A tyrosine on one of the target's helices sits in the middle of this binding site, with a strand and a second helix close by. The target is UPF0235 protein DDZ37_03685 from Spirochaetota, possibly a single domain of it, and the binder is a nanobody. All structures and effects of mutations here come from computation, with nothing measured.

Target sequence: MKRSSSQCWVERGTAIVRDDLDAKLRYLGPALRQEKEGTVLAVTVLPHASQNVVAGFRNGRLLVKVSTAPEKGKANEAVLELVAEFLGIAPSALRLLRGQTSRNKFILLQRIG

Starting nanobody: EVQLVESGGGQVETGGSLRLSCQASGSTLSLYDVAWFRQRPGKEREFVATIYASGDDTTYGSSVKGRFTISRDNAKSTVYLQMNSLKPEDTAVYYCYAPIIRGSSWGQGTQVTVSS

Modelled complex:
Amino acid sequence: MKRSSSQCWVERGTAIVRDDLDAKLRYLGPALRQEKEGTVLAVTVLPHASQNVVAGFRNGRLLVKVSTAPEKGKANEAVLELVAEFLGIAPSALRLLRGQTSRNKFILLQRIG
Amino acid sequence: EVQLVESGGGQVETGGSLRLSCQASGSTLSLYDVAWFRQRPGKEREFVATIYASGDDTTYGSSVKGRFTISRDNAKSTVYLQMNSLKPEDTAVYYCYAPIIRGSSWGQGTQVTVSS
Repeated sequence: MKRSSSQCWVERGTAIVRDDLDAKLRYLGPALRQEKEGTVLAVTVLPHASQNVVAGFRNGRLLVKVSTAPEKGKANEAVLELVAEFLGIAPSALRLLRGQTSRNKFILLQRIG
Repeated sequence: EVQLVESGGGQVETGGSLRLSCQASGSTLSLYDVAWFRQRPGKEREFVATIYASGDDTTYGSSVKGRFTISRDNAKSTVYLQMNSLKPEDTAVYYCYAPIIRGSSWGQGTQVTVSS
């Protein structure tokens, strides 16, 4: 099977980009859950950071730091953008399922794989 | 810019052992989640093991669980992969990976060859 020509990452032009997404998904494994909507990423948001950054793992959840309060809509958009950037995918591939007003958020990964 | 550097690769007989090391140039690796991946000839990269900075929790790929151990020495800012009971199918280029590090997330790789 032609791996380089049949992969969805063809739009990105290299296997390294595809390998990076797969690598990050495997790294995220403890925070990934299979639900009826699909693959869901569990995230904990810490407010009052000096900048938006993916900070690693805590208690089986991806830790994300943001400069805004996590309960506001701008914080939700910032979290989705940060996770999309971390994964190297379009923000439209992510949807916030739960936790719109909580530090504990659940993000649907709409086409992974 | 931070670069990951692997060492410890080489040739070993079936049933033997090797220990791989990963260090970061110009930074400390002790604060980062670190993983090992490998790429067998003609295959895509596959997950081997992860050690998380918080609590030193570990996860393993099913093909290596029970034979490989990932560990961290914070005093040396080094992450290790101890590979025991090696098999010819473990022959691969082994890559250190730190997904959170700014700069190069991947090392350049170290070759492990397991002979029959």

Numbering runs sequentially along each chain, without an antibody scheme. The central tyrosine is the target's Tyr27, initially touched by the binder's Asp33 in CDR1, Tyr52 in CDR2, and Pro99 and Ile100 in CDR3. Every mutation is in the binder, and each mutant is compared with the parent, the best design so far.

## Mutant 1: position 97

The binder receives isoleucine in place of Tyr97, and the predicted outcome is a decline in binding. The CDR3 tyrosine rests on the target's helical Ala23, whereas the mutant has no reliable placement. A broad ring probably covers the small alanine better than a branched chain does.

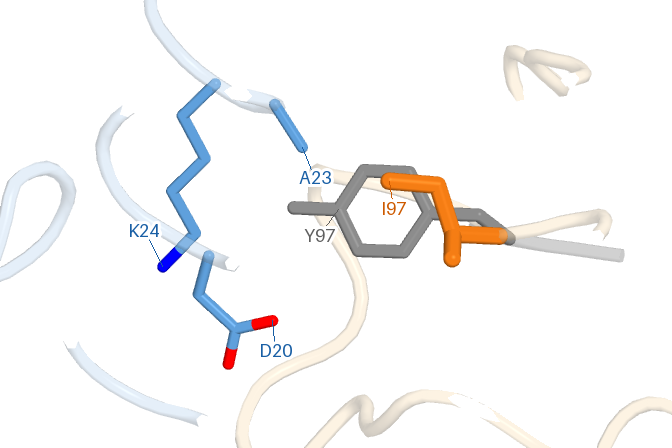
Isoleucine in place of Tyr97 near the target's Asp20, Ala23 and Lys24, with the old side chain gray, the new one orange and target residues blue. In every panel, a dashed line is a polar contact in that particular model; the text counts only contacts that most of the models share.

## Mutant 2: position 97

With aspartate in place of Tyr97, the target is expected to find the binder a much looser partner. Again no dependable pose emerges. Aspartate is short and charged, plausibly an even poorer cover for the methyl group of the target's Ala23.

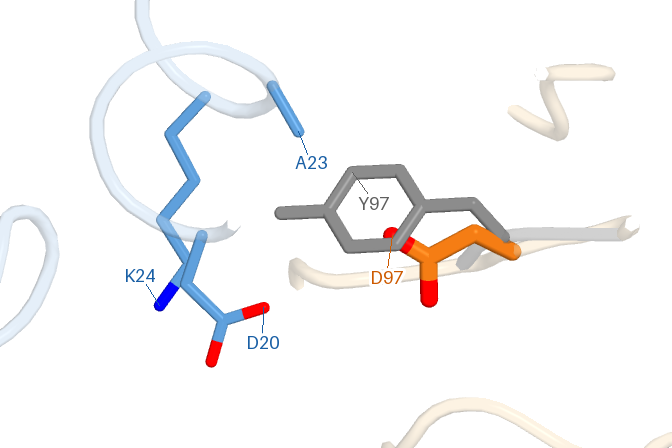
Aspartate in place of Tyr97, overlaid on the parent's pose, near the target's Asp20, Ala23 and Lys24.

## Mutant 3: position 99

The mutant with asparagine in place of Pro99 is predicted to bind far less avidly than the parent. Proline lies against the target's Tyr27 and Phe86, while the mutant's position is uncertain. Proline offers these rings a nonpolar surface and restrains the CDR3 backbone, and asparagine likely gives up both benefits.

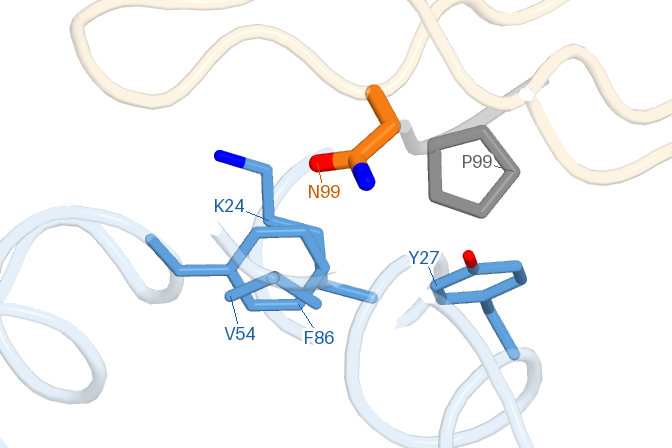
Asparagine in place of Pro99, with the target's Lys24, Tyr27, Val54 and Phe86.

## Mutant 4: position 52

Next comes tryptophan in place of Tyr52, and modelled binding declines. The tyrosine hydrogen-bonds to the backbone of the target's Tyr27 and nestles against that residue, Pro30 and Phe57. The mutant cannot be placed with confidence. Tryptophan is bulkier and has no hydroxyl, so it may spoil both the fit and the bond.

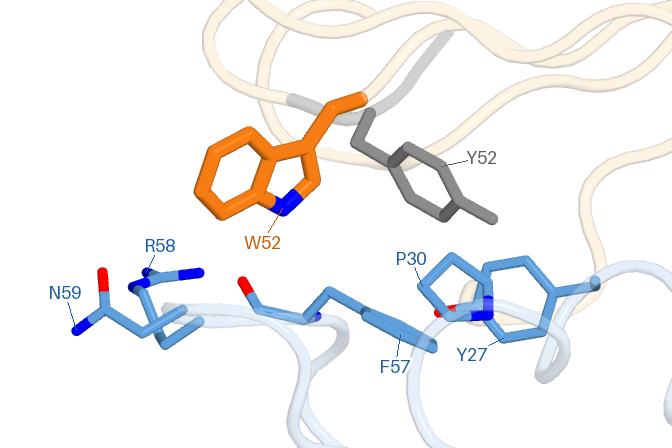
Tryptophan in place of Tyr52, overlaid on the parent's pose, near the target's Tyr27, Pro30 and Phe57.

## Mutant 5: position 54

With glutamate in place of Ser54, the target is predicted to find the binder a tighter partner. The CDR2 serine only grazes the target's Phe57 and Arg58, but glutamate lies against Arg58. Although their charges are opposite, the modelled contact is packing, so the longer reach may be what helps. This mutant becomes the parent.

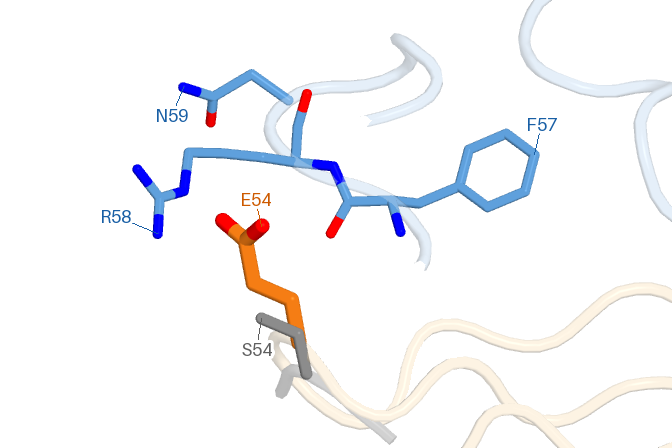
Glutamate in place of Ser54, beside the target's Phe57, Arg58 and Asn59.

## Mutant 6: positions 54 and 100

The mutant with asparagine in place of Glu54 and tryptophan in place of Ile100 is expected to bind far less avidly. Asparagine trades packing on the target's Arg58 for a hydrogen bond to the Phe57 backbone. Tryptophan keeps isoleucine's contacts with the target's Tyr27 and Val54, adding Phe86 and a hydrogen bond to Tyr27. The binder's Thr59 also reaches the target's Pro30. These added contacts do not explain the loss, and neither mutation can be singled out. The Glu54 parent stays.

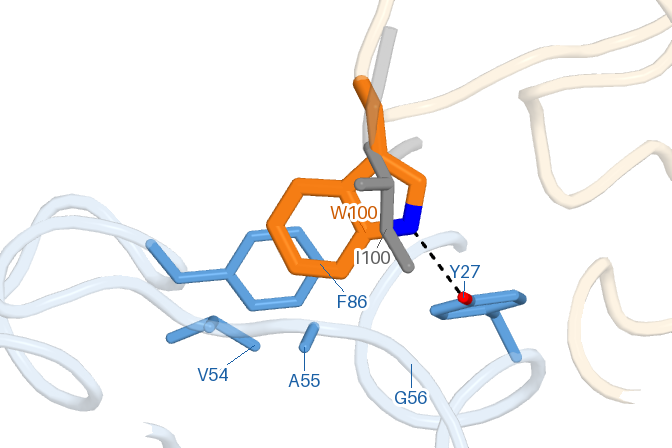
Tryptophan in place of Ile100, with the target's Tyr27, Val54 and Phe86.

## Mutant 7: position 100

The binder takes valine in place of Ile100, and the computed outcome is weaker binding. The pose shifts, and the residue keeps the target's Val54 while exchanging Tyr27 for Phe86. Valine is one carbon smaller and may fill this hydrophobic patch less fully.

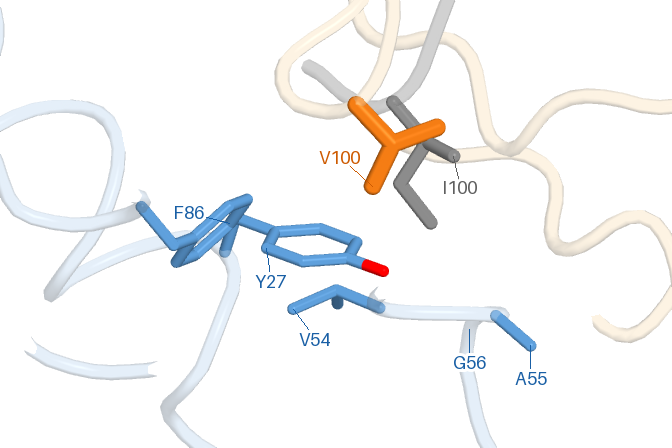
Valine in place of Ile100, with the target's Tyr27, Val54 and Phe86.

## Mutant 8: positions 97 and 99

Given phenylalanine in place of Tyr97 and alanine in place of Pro99, the binder is predicted to be a much looser partner. The parent touches the target's Ala23, Tyr27 and Phe86 through these positions, but the mutant finds no convincing pose. Losing proline could be enough, so this does not establish whether the tyrosine's hydroxyl matters.

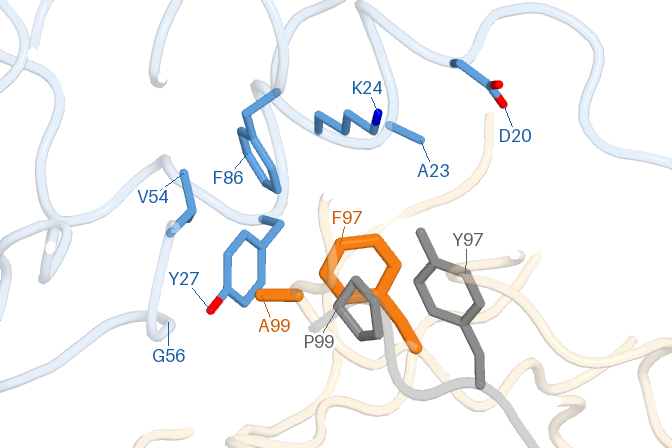
Phenylalanine in place of Tyr97 and alanine in place of Pro99, near the target's Ala23, Tyr27 and Phe86.

## Mutant 9: positions 54 and 100

The mutant with asparagine in place of Glu54 and glycine in place of Ile100 is expected to bind much less avidly. Its placement is unreliable. Glycine has no side chain to lay on the target's Tyr27 and Val54, and asparagine may forfeit the Arg58 contact, so both could contribute.

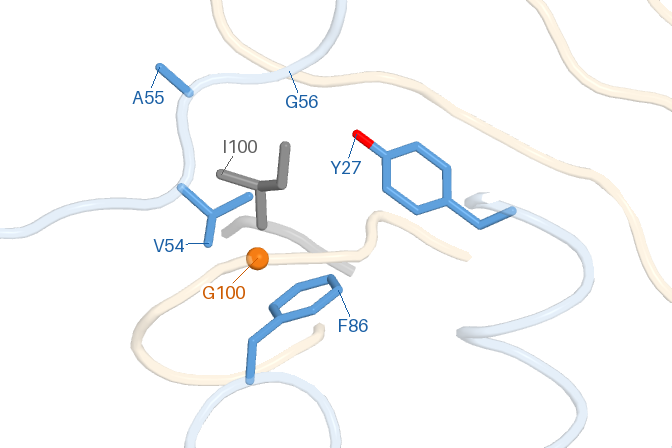
Glycine in place of Ile100, overlaid on the parent's pose, near the target's Tyr27, Val54 and Phe86.

## Mutant 10: positions 99 and 100

CDR3 receives glycine in place of Pro99 and glutamine in place of Ile100, and predicted binding falls steeply. No trustworthy pose remains. A rigid, nonpolar pair facing the target's Tyr27, Val54 and Phe86 becomes flexible and polar, probably a poor match for that greasy surface.

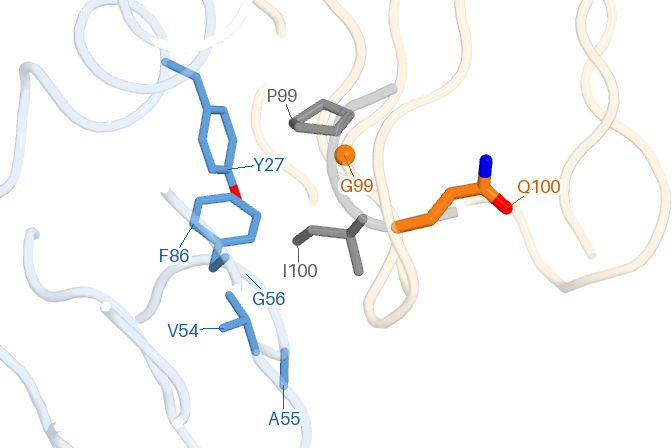
Glycine in place of Pro99 and glutamine in place of Ile100, overlaid on the parent's pose, near the target's Tyr27, Val54 and Phe86.

## Mutant 11: positions 54 and 100

With isoleucine in place of Glu54 and leucine in place of Ile100, the target is expected to find the binder a tighter partner. Isoleucine still rests on the target's Arg58, suggesting that a negative charge is unnecessary there. The pose shifts, and leucine keeps the target's Val54 while trading Tyr27 for Phe86. Valine made the same trade and fared worse, so those contacts alone cannot explain the gain. Leucine's longer reach may help, but the credit belongs to the pair. Both mutations carry forward in the new parent.

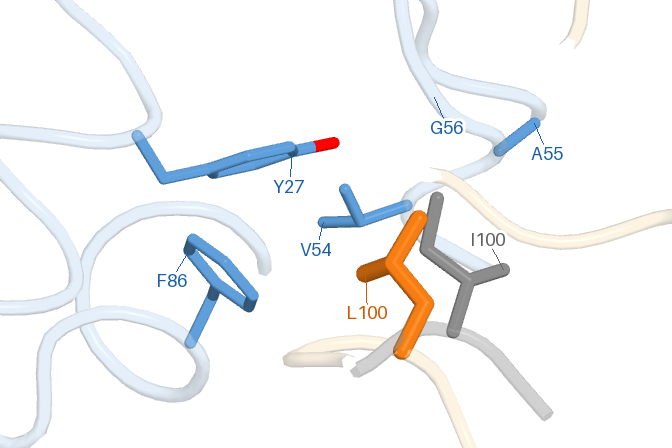
Leucine in place of Ile100, with the target's Tyr27, Val54 and Phe86.

## Mutant 12: positions 53 and 101

The mutant with isoleucine in place of Ala53 and leucine in place of Ile101 is predicted to bind less avidly. Neither position touches the target consistently, before or after, yet the pose moves. The binder's framework Phe37 leaves the target's Arg26 and gains Val17. The binder's Glu44 meets the target's Ile16, and its Arg45 forms a backbone hydrogen bond with Val17. The effect is presumably indirect, perhaps through loop shape.

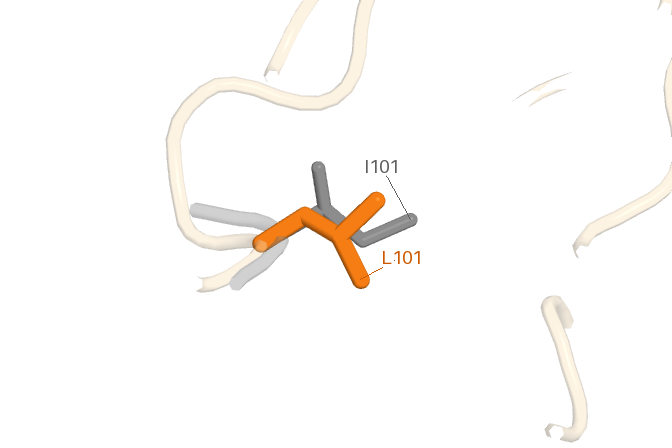
Leucine in place of Ile101, with no target residue near enough to draw.

## Mutant 13: positions 33 and 104

The binder gets proline in place of Asp33 and threonine in place of Ser104, and computed binding declines. Aspartate packs and hydrogen-bonds with the target's Tyr27. Proline still packs there, bonds through its backbone and adds Phe57, while position 104 still has no lasting contact. In the shifted pose, the target's Tyr27 loses the binder's Tyr52 but gains Tyr97 and Leu100, and Tyr97 also reaches the target's Lys24. This rearrangement may be the cost, though neither mutation is tested alone.

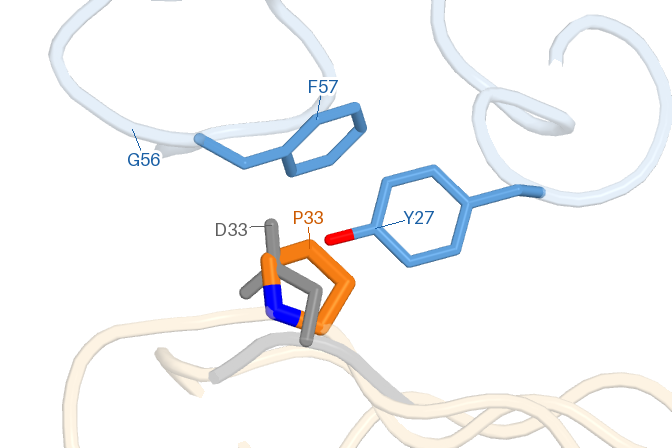
Proline in place of Asp33, with the target's Tyr27, Gly56 and Phe57.

## Mutant 14: position 59

With leucine in place of Thr59, the binder is predicted to be a looser partner. The CDR2 threonine just brushes the target's Pro30, whereas leucine packs against it and the pose shifts. The extra bulk may nudge the binder out of a better overall fit.

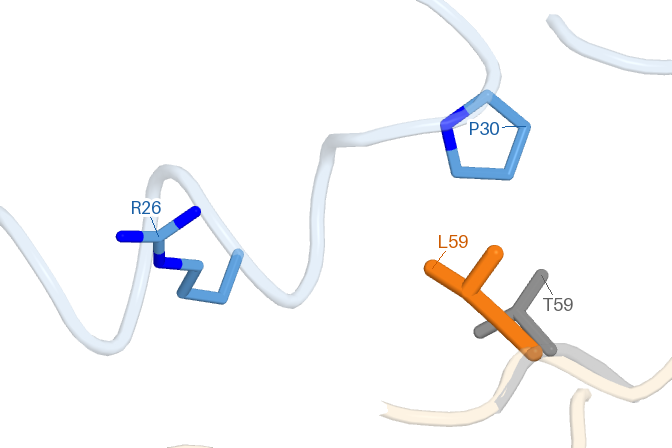
Leucine in place of Thr59, beside the target's Arg26 and Pro30.

## Mutant 15: positions 99 and 100

The mutant with leucine in place of Pro99 and serine in place of Leu100 is expected to bind far less avidly. The parent's pair covers the target's Tyr27, Val54 and Phe86, but the mutant has no credible pose. Leucine lacks proline's rigidity and serine is small and polar, so either could be responsible.

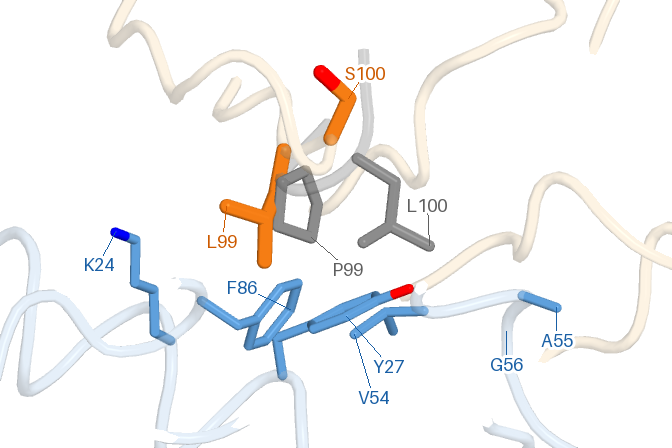
Leucine in place of Pro99 and serine in place of Leu100, near the target's Tyr27, Val54 and Phe86.

## Mutant 16: position 101

This time the only mutation is leucine in place of Ile101, and predicted binding drops sharply. Isoleucine has no stable target contact, but leucine settles on the target's Leu82, Glu85 and Phe86 as the pose shifts. The binder's Arg102 reaches the target's Glu85, and Pro99 and the Leu100 backbone engage the target's Lys24. Meanwhile Leu100 loses the target's Val54 and Phe86, apparently a poor exchange. The loss was milder in mutant 12, where Ile53 accompanied a different shift.

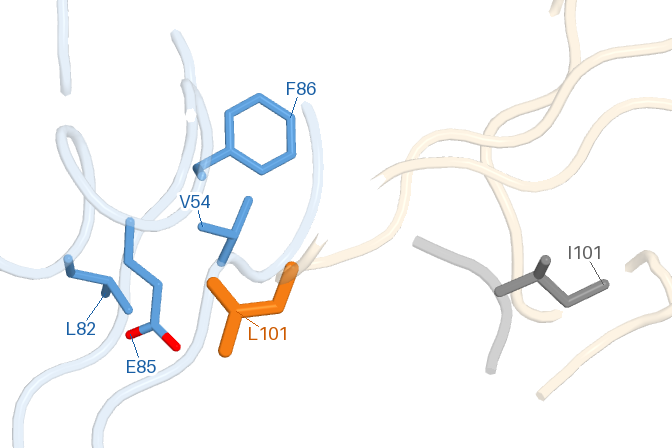
Leucine in place of Ile101, with the parent overlaid on the new pose, near the target's Leu82, Glu85 and Phe86.

## Mutant 17: positions 52 and 104

With tryptophan in place of Tyr52 and leucine in place of Ser104, the target is expected to find the binder a much looser partner. The pose is too uncertain to read. Serine has no regular target contact, whereas tyrosine engages the target's Tyr27, Pro30 and Phe57. Tryptophan was already unfavorable alone and is the likelier cause, though leucine may contribute.

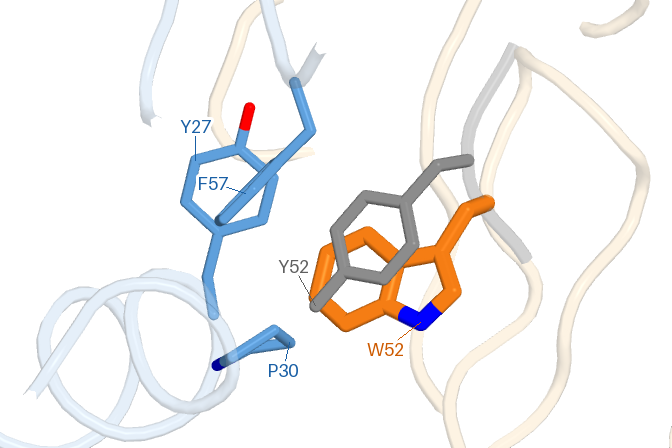
Tryptophan in place of Tyr52, with the target's Tyr27, Pro30 and Phe57.

## Mutant 18: positions 33 and 99

The mutant with asparagine in place of Asp33 and leucine in place of Pro99 is predicted to bind far less avidly. Both original residues touch the target's Tyr27, and no reliable pose survives their replacement. Every mutant lacking Pro99 fares badly, so this says little about asparagine at 33.

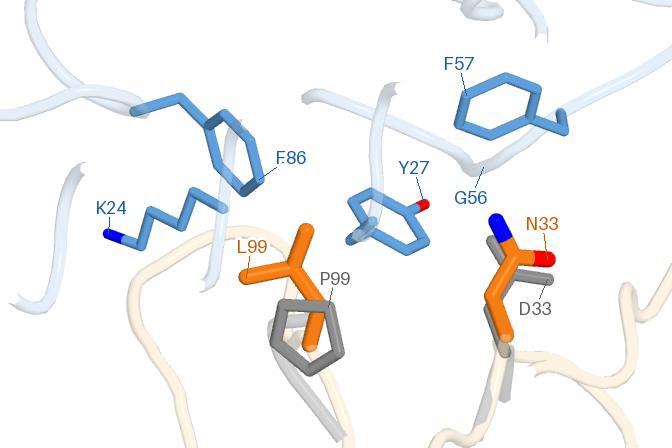
Asparagine in place of Asp33 and leucine in place of Pro99, overlaid on the parent's pose, near the target's Tyr27, Phe57 and Phe86.

## The resulting design

The best design is mutant 11, with isoleucine in place of the original Ser54 and leucine in place of Ile100. It is predicted to bind far better than the start, with moderate confidence in the modelled interface.

Final nanobody: EVQLVESGGGQVETGGSLRLSCQASGSTLSLYDVAWFRQRPGKEREFVATIYAIGDDTTYGSSVKGRFTISRDNAKSTVYLQMNSLKPEDTAVYYCYAPLIRGSSWGQGTQVTVSS

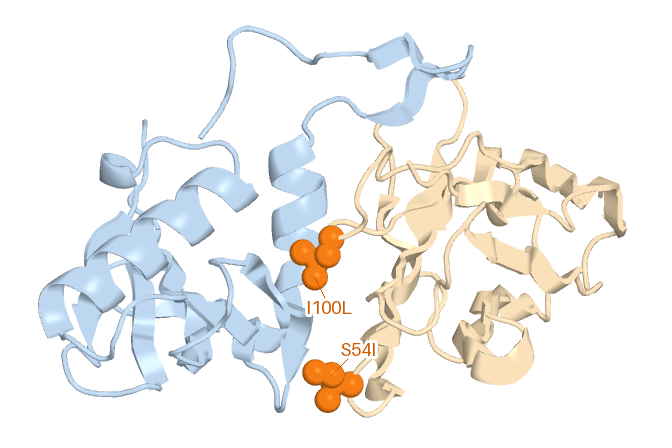
The whole final complex, target pale blue and binder pale orange, with the changed side chains, Ile54 and Leu100, as orange spheres.

## What this target wants

The predictions favor a binder that surrounds the target's Tyr27, with Asp33 hydrogen-bonding to it, Tyr52 bonding to its backbone while covering Pro30 and Phe57, and a rigid Pro99 against both it and Phe86. Position 100 appears to need a medium-sized aliphatic side chain for the target's Val54 and Phe86. At binder position 54, the predictions favor enough reach to pack on the target's Arg58, with or without a charge.

The target's Ala23 seems to prefer aromatic cover from Tyr97. The binder's framework Phe37 and Trp106 also lie on that alanine, and Phe37 and Phe47 meet the target's Arg26, though these framework residues go untested.

The predictions argue against replacing Pro99, enlarging Tyr52, shrinking position 97 or 100, and putting leucine at 59 or 101. They also counsel against chasing new contacts for their own sake, since several mutants gain them and are still expected to bind less well.